Mutations of a nanobody against ribonuclease VapC

The target is the bacterial ribonuclease VapC.

Target sequence: MPKTLLDTDILSEYLKGHDRNVIRRAADYARRHGVFTFTSVTVHEIAYGLELKDAPAQLQKALLWLNQNEEITPTAADYLQAATIKATARKQGSIVELPDCLIAAVAIRLGLPLATGNTEDFQAIQRTAVALHIENWRNP

Starting nanobody, numbered sequentially along the chain: EVQLVESGGGLVQAGGSLRLSCVASGIDIADDNMAWYRQPPGNERDWVATINQFGTDYADSVKGRFTVSRDNAKNTLYLQMNSLEPEDTATYYCWDGWRDIWGQGTLVTVSS

A model of the two together, with the target as the first chain:
């Protein structure tokens, strides 16, 4: 299995630890690659979700663990590409939010497949004529 | 040999309590993603609770009644079940998510 960018849905599920398909694939991936790869957008969304749940102990443990992995900071070019993706999707009748558009832009720039369980939003992004490969880690 | 062995199941009246144990041998379960699942008669296996390095999480149907914990010195996972209801009747399984290993299960029957 190649180096893969993990979206927020997959990484959040890994932290929760109850989707067997995600956990099995994450275990296989970690054995081969040693660390997970994700964006600062994902770190933000996980931190926001744990702040919203008022779970400070879980947040501290999650941040310590996230820091042991490969975090990719989006560039200004990623934001501009995300703007193009978001606008094109809207003109095609789809609403996709900035976090997903940024994550997609990073995946495209790095030439990495994207692991997600949220295929609808990323399929809408694929239809904007971008070179995005997605893998659904929630599937068997 | 690697095993997860559940115990502590049995017959209990509604409103009662049970504590399930899952003893691991041949592996060290410290910091593993460990979970409890249950399979009601004639149904599929449902997630109940998880404990891992980040904390604990519970299915909505058991929140506030069940507590998952782990004793690393005894290499044992626990499920404390309080305020049991007939709907909690199931075979309960221990799962190590990192190794994808299951125990053989322990039956819990809650009578009305």
């Amino acid at each position: 299995m190649p180096k893969t960018l993990l979206d927020t849905d997959i990484l959040s599920e890994y932290l929760k630890g109850h989707d067997r398909n995600v956990i099995r694939r994450a275990a296989d991936y970690a054995r081969r690659h040693g660390v997970f790869t994700f964006t600062s957008v994902t770190v933000h969304e996980i931190a926001y979700g744990l702040e919203l749940k008022d779970a400070p102990a879980q947040l501290q443990k999650a941040l310590l663990w996230l820091n042991q992995n490969e975090e990719i900071t989006p560039t200004a070019a990623d934001y501009l590409q995300a703007a193009t993706i978001k606008a094109t999707a809207r003109k095609q009748g789809s609403i996709v939010e900035l976090p997903d558009c940024l994550i997609a832009a990073v995946a495209i720039r790095l030439g990495l497949p994207l692991a997600t369980g949220n295929t609808e939003d990323f399929q809408a992004i694929q239809r904007t004529a971008v070179a995005l490969h997605i893998e659904n880690w929630r599937n068997p | 040999e690697v095993q997860l062995v559940e115990s502590g199941g049995g017959l209990v009246q509604a409103g009662g309590s049970l504590r399930l144990s899952c003893v691991a041998s041949g592996i060290d379960i410290a910091d593993d993603n460990m979970a409890w699942y249950r399979q009601p008669p004639g149904n599929e296996r449902d997630w109940v609770a998880t404990i891992n390095q980040f904390g604990t999480d519970y299915a909505d149907s058991v929140k506030g009644r069940f507590t998952v914990s782990r004793d690393n010195a005894k290499n044992t996972l626990y499920l404390q079940m309080n305020s049991l209801e007939p709907e909690d009747t199931a075979t309960y399984y221990c799962w190590d998510g990192w190794r994808d290993i299951w125990g053989q299960g322990t039956l819990v029957t809650v009578s009305s």

All structures and binding effects here are computed rather than measured, and the predictions may be mistaken.

Mutant 1. Given G97->L in the nanobody's CDR3, the model expects binding to fall far below that of the starting design. G97 only grazes target I23, and the leucine mutant cannot be placed reliably on the target. A bulky side chain may not fit where glycine has none. The starting design remains the current lead.

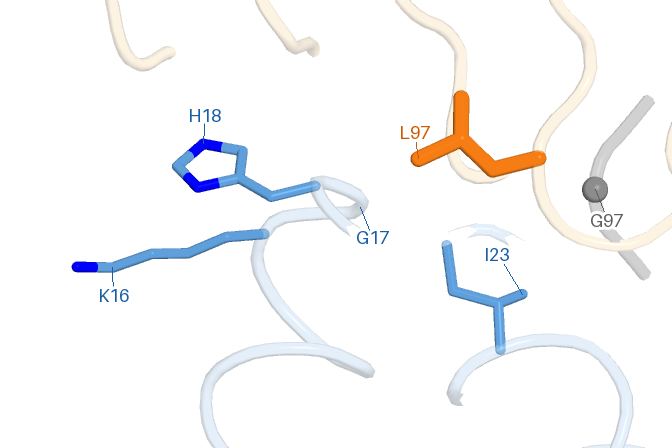
G97->L near target K16, G17, H18 and I23, with the old side chain gray, the new one orange and target residues blue, as in all close-ups. Here and below, any dashes link polar atoms that lie close in one sampled model; the description keeps to bonds found in a majority of the models.

Mutant 2. Our model estimates that D100->T, also in CDR3, greatly diminishes binding. D100 forms a salt bridge with target R20, which a neutral threonine cannot replace. No dependable complex emerges, suggesting that the charge pair helps anchor the loop.

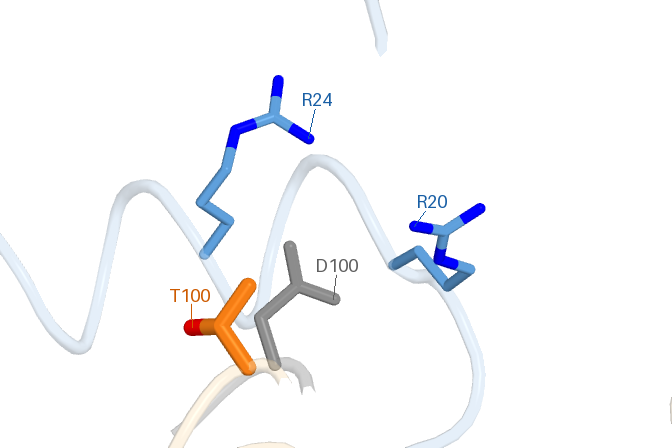
D100->T overlaid on the earlier design's pose, with target R20 and R24.

Mutant 3. Owing to D28->T in CDR1 and D57->N in CDR2, the complex is predicted to strengthen. Neither residue at binder position 28 makes lasting contact with the target. D57 only brushes target K16 and H18, whereas N57 hydrogen-bonds to the K16 backbone. An amide can donate a hydrogen bond where a carboxylate cannot, which may explain the gain, although neither mutation is tested alone. Both enter the current lead.

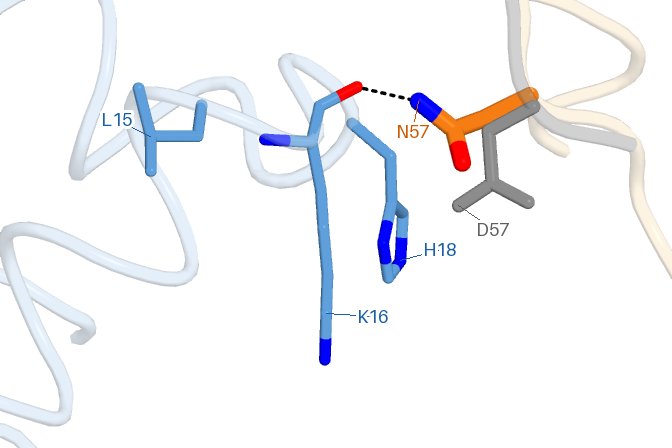
D57->N with target L15, K16 and H18.

Mutant 4. Swap in D100->F and the nanobody ends up a much weaker predicted binder than the current lead, with no well-defined placement. Like threonine, phenylalanine lacks the charge to pair with target R20. The similar result for a small polar and a large aromatic residue points to the lost salt bridge.

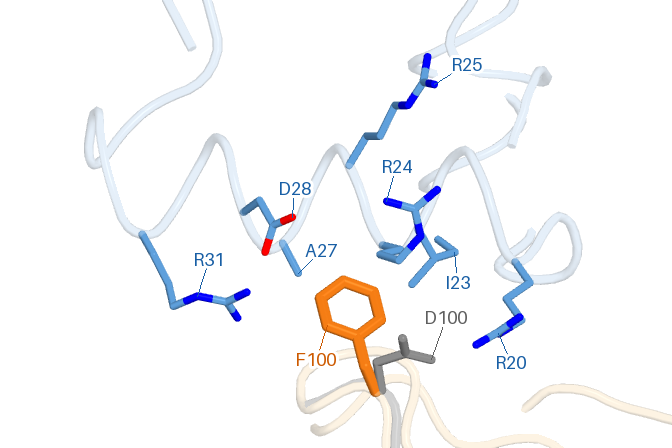
D100->F overlaid on the earlier design's pose, with target residues including R20, I23, R24 and A27.

Mutant 5. The R99->Y form of the nanobody is expected to grip the target more tightly. In CDR3, R99 has no steady partner, and Y99 only skims target R31. Its neighbors change more: binder W98 now packs against target R31 and leaves Y14, while binder D100 gains contact with target R24. Binder N33 loses its hydrogen bond and packing with target G17. Removing a positive charge near the target's arginines may let the loop settle better. This mutant becomes the current lead.

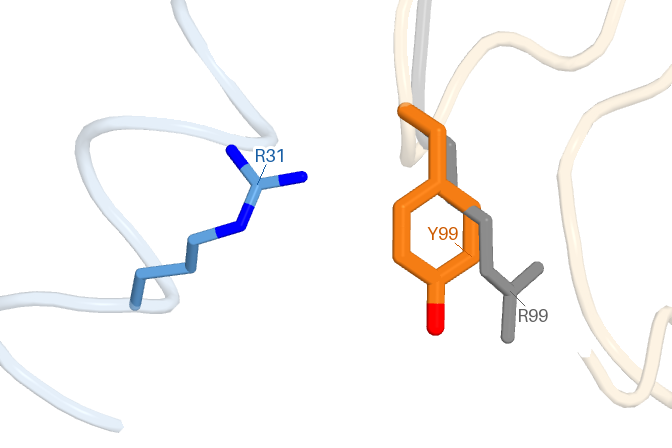
R99->Y with target R31.

Mutant 6. Given Q53->E in CDR2, the model expects sharply diminished binding. Q53 lies lightly against target Y14, K61 and W65, and the glutamate mutant has no trustworthy bound arrangement. Such light contacts do not explain the size of the loss, though a negative charge may be costly beside the aromatic rings.

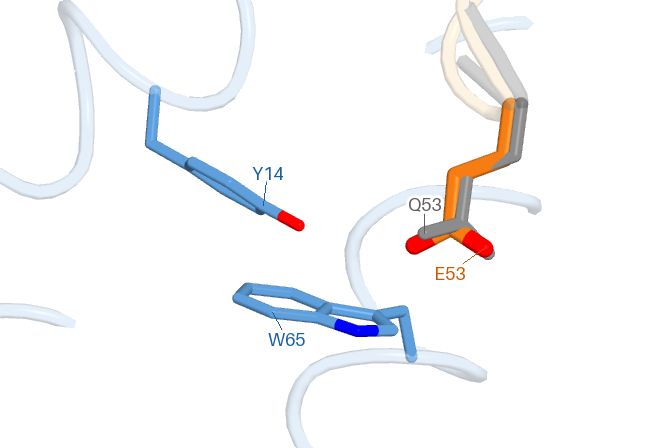
Q53->E overlaid on the earlier design's pose, with target Y14 and W65.

Mutant 7. Our model estimates that G97->N severely weakens binding. In the current lead, G97 sits just within reach of target I23, R24 and A27. With asparagine, as with leucine, the position of the nanobody becomes uncertain, so the obstacle is probably not polarity.

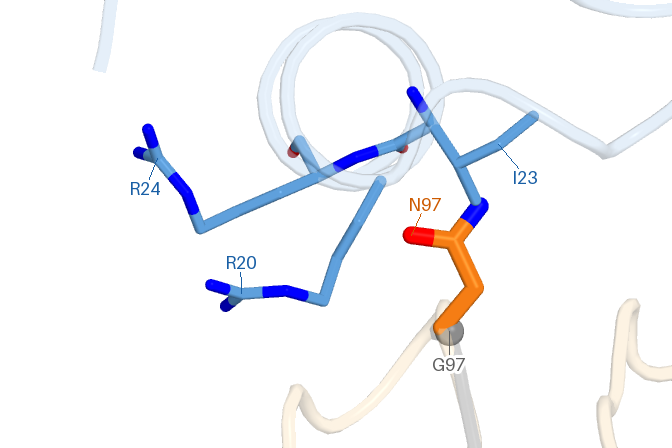
G97->N overlaid on the earlier design's pose, with target R20, I23 and R24.

Mutant 8. Owing to G97->S, the modelled complex weakens greatly. The nanobody can still be placed, with S97 grazing target I23 and A27 but no longer R24. That small change in contacts hardly accounts for the loss. The site may have no room for even a small side chain, or the loop may need a backbone shape that glycine adopts most easily.

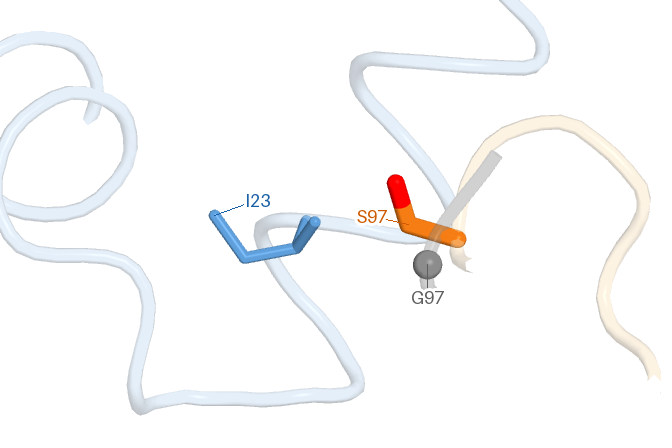
G97->S with target I23.

Mutant 9. Swap in W98->S and the nanobody ends up a weaker predicted binder. This CDR3 tryptophan rests against target A27, A30 and R31 and hydrogen-bonds to R31 through its own backbone. Serine keeps the bond but loses the packing, which suggests that the broad ring contributes by covering this helical surface.

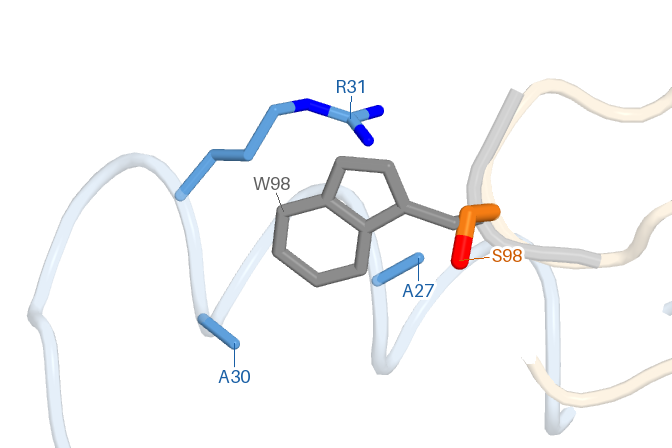
W98->S with target A27, A30 and R31.

Mutant 10. The form carrying N52->K in CDR2 and W95->L in CDR3 is expected to grip the target far less tightly. In the current lead, N52 hydrogen-bonds to the backbone of target L15, and W95 lies against target R20 and I23. The mutant yields no reliable complex. Lysine may be too long for the bond, and leucine offers less surface than tryptophan, but their effects cannot be separated.

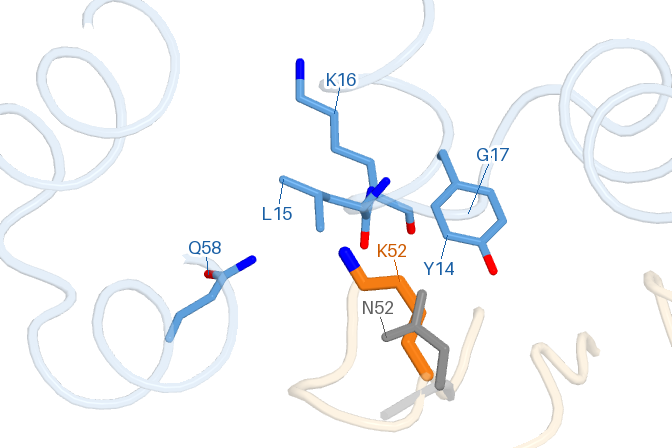
N52->K overlaid on the earlier design's pose, with target Y14, L15, K16, G17 and Q58.

Mutant 11. Given T50->N and N57->W, both in CDR2, the model expects much poorer binding. T50 fits against target G17 and hydrogen-bonds to its backbone, while N57 bonds to the backbone of target K16. With both replaced, the binding mode is unresolved. Either mutation could disturb this close polar fit.

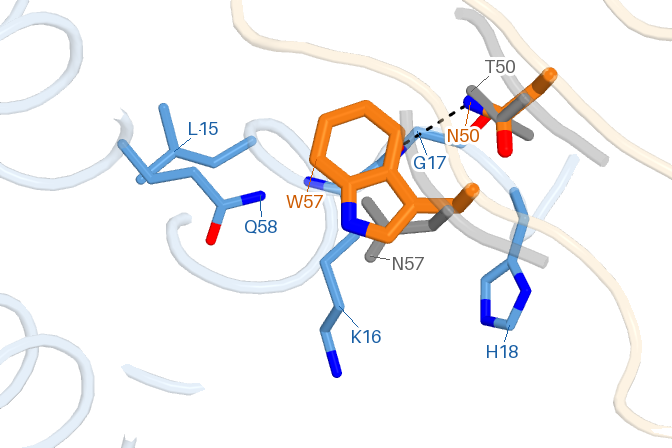
T50->N and N57->W with target L15, K16, G17, H18 and Q58.

Mutant 12. Our model estimates that F54->L in CDR2 together with G97->R greatly reduces binding, leaving no credible placement. F54 nestles among target Y14, L15, A62 and W65, a hydrophobic patch that leucine may fill less well. However, the earlier replacements of binder G97 are each very damaging alone, so the arginine could account for the whole loss.

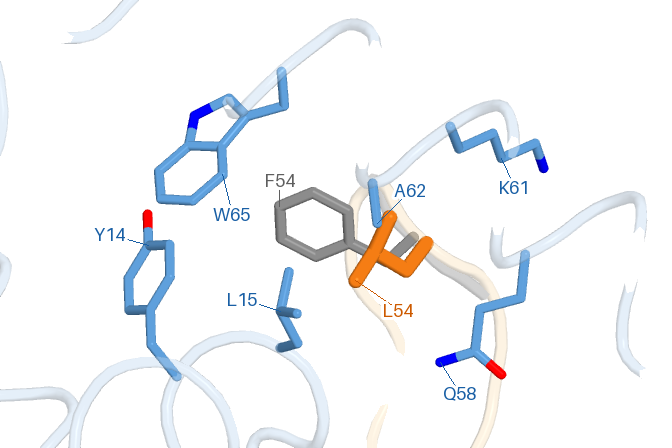
F54->L overlaid on the earlier design's pose, with target Y14, L15, Q58, K61, A62 and W65.

Mutant 13. Owing to T50->K, the complex is predicted to weaken drastically, and its geometry becomes uncertain. Threonine supplies a short-reach hydroxyl and close packing at target G17. A long, charged lysine probably cannot fit so near the target backbone.

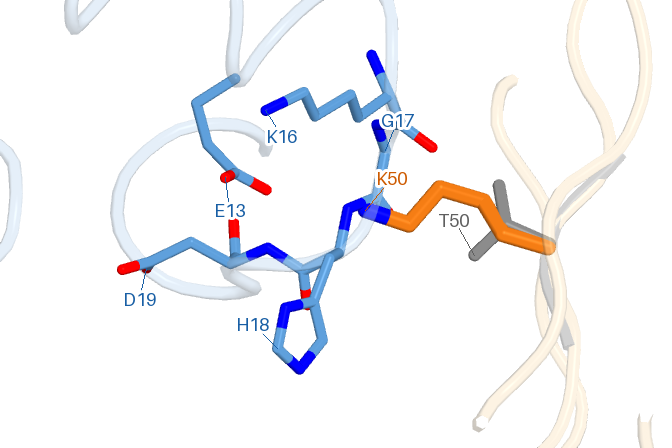
T50->K overlaid on the earlier design's pose, with target E13, K16, G17, H18 and D19.

Mutant 14. Swap in F54->Y and the nanobody ends up a far weaker binder in the model. Tyrosine keeps the packing with target Y14, L15 and W65 and adds a hydrogen bond to W65, but loses contact with A62. The hydroxyl may shift the ring within this largely nonpolar site, at a cost the new bond does not repay.

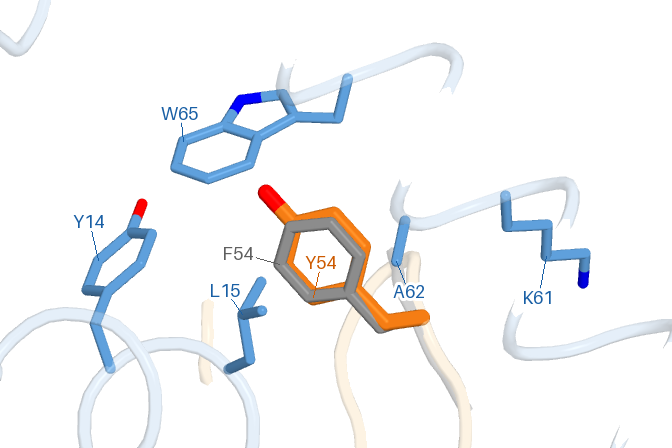
F54->Y with target Y14, L15, K61, A62 and W65.

Mutant 15. The form with N52->P and F54->M is expected to hold the target much less tightly, and no convincing complex is found. Proline cannot reproduce the hydrogen bond from N52 to the backbone of target L15, and it may distort CDR2. Methionine is hydrophobic but lacks the flat ring that F54 sets against target Y14 and W65. Either change could be responsible.

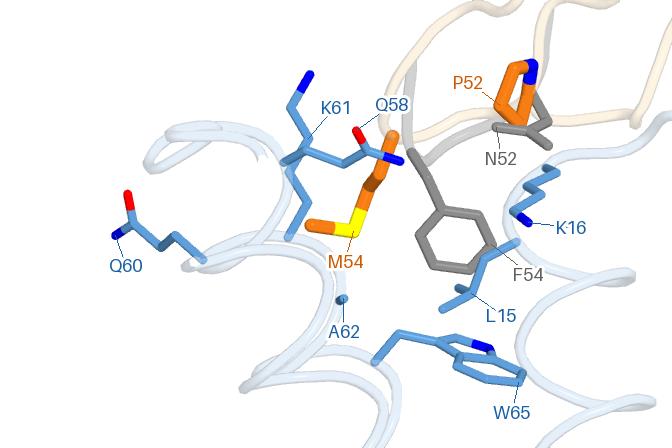
N52->P and F54->M overlaid on the earlier design's pose, with target residues including L15, K16, A62 and W65.

Mutant 16. Given N33->Q in CDR1, the model expects improved binding. In the current lead, N33 packs against target I23. Glutamine preserves that contact and adds a hydrogen bond to the backbone of target Y14, probably because its extra methylene brings the amide within reach. The mutation is carried into the current lead.

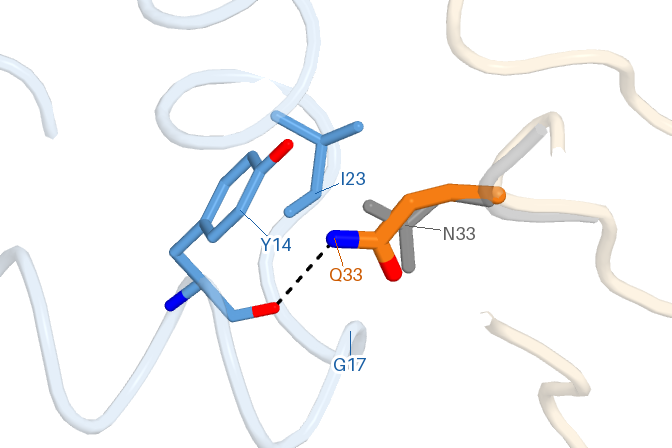
N33->Q with target Y14, G17 and I23.

Mutant 17. Our model estimates that F54->W with N57->Y strongly diminishes binding. W54 touches the same target residues as F54, namely Y14, L15, K61, A62 and W65, but neighboring binder Q53 loses its packing against W65. Y57 gives up the hydrogen bond to the backbone of target K16, instead leaning on that residue and bonding to target Q58. Crowding by the larger ring or loss of the backbone bond could explain the result, and neither is isolated.

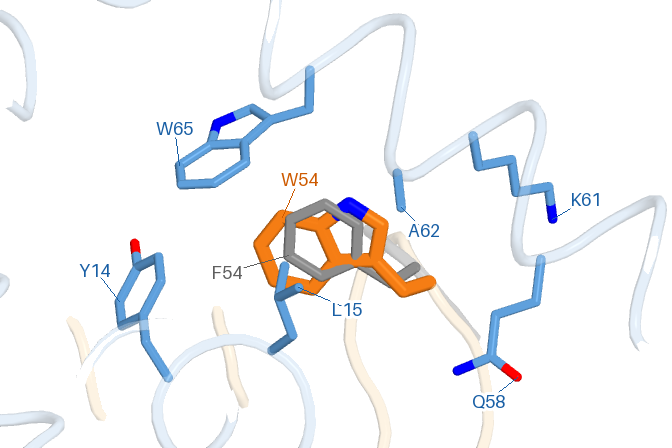
F54->W with target Y14, L15, Q58, K61, A62 and W65.

The best design overall is mutant 16, which carries D28->T, N33->Q, D57->N and R99->Y. It is predicted to bind far better than the starting nanobody, and its interface is modelled with confidence.

Final sequence: EVQLVESGGGLVQAGGSLRLSCVASGITIADDQMAWYRQPPGNERDWVATINQFGTNYADSVKGRFTVSRDNAKNTLYLQMNSLEPEDTATYYCWDGWYDIWGQGTLVTVSS

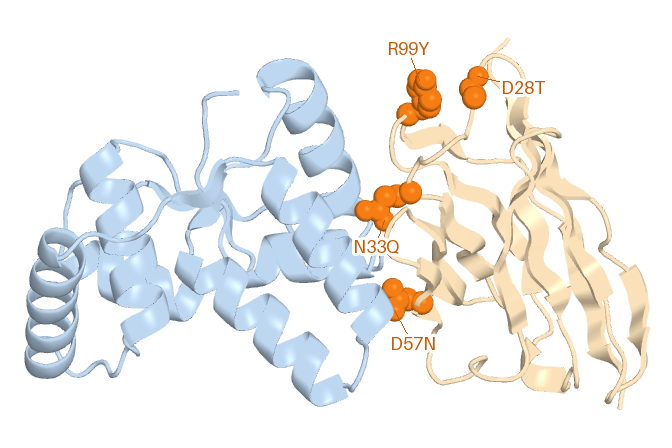
The final complex, with the target pale blue, the nanobody pale orange and side chains that differ from the start as orange spheres.

On this target, the predictions favor compact, neutral polar side chains that hydrogen-bond to the exposed backbone from Y14 to G17. Binder Q33 reaches target Y14, N52 reaches L15, N57 reaches K16, and T50 reaches G17. Beside them, the hydrophobic patch around target Y14, L15, A62 and W65 is best served by phenylalanine at binder position 54, with neutral Q53 against target W65.

Along the target helix from R20 to R31, the predictions favor broad aromatic surfaces and a negative charge. Binder W95 covers target R20 and I23, W98 covers target A27, A30 and R31, and D100 pairs with target R20. Position 97 of the binder is best left as glycine, and position 99 does better as tyrosine than as arginine. Framework residues Y37 and W102 also contact target R20, and W47 contacts target H18, but none of these is varied.

The changes to avoid in the binder, by these predictions, are adding a side chain at 97, removing the charge at 100, shrinking W98 to serine, and placing lysine at 50, glutamate at 53 or tyrosine at 54. Other replacements at 50, 52, 54 and 95, and large aromatics at 57, are disfavored only in pairs, so their individual costs remain uncertain.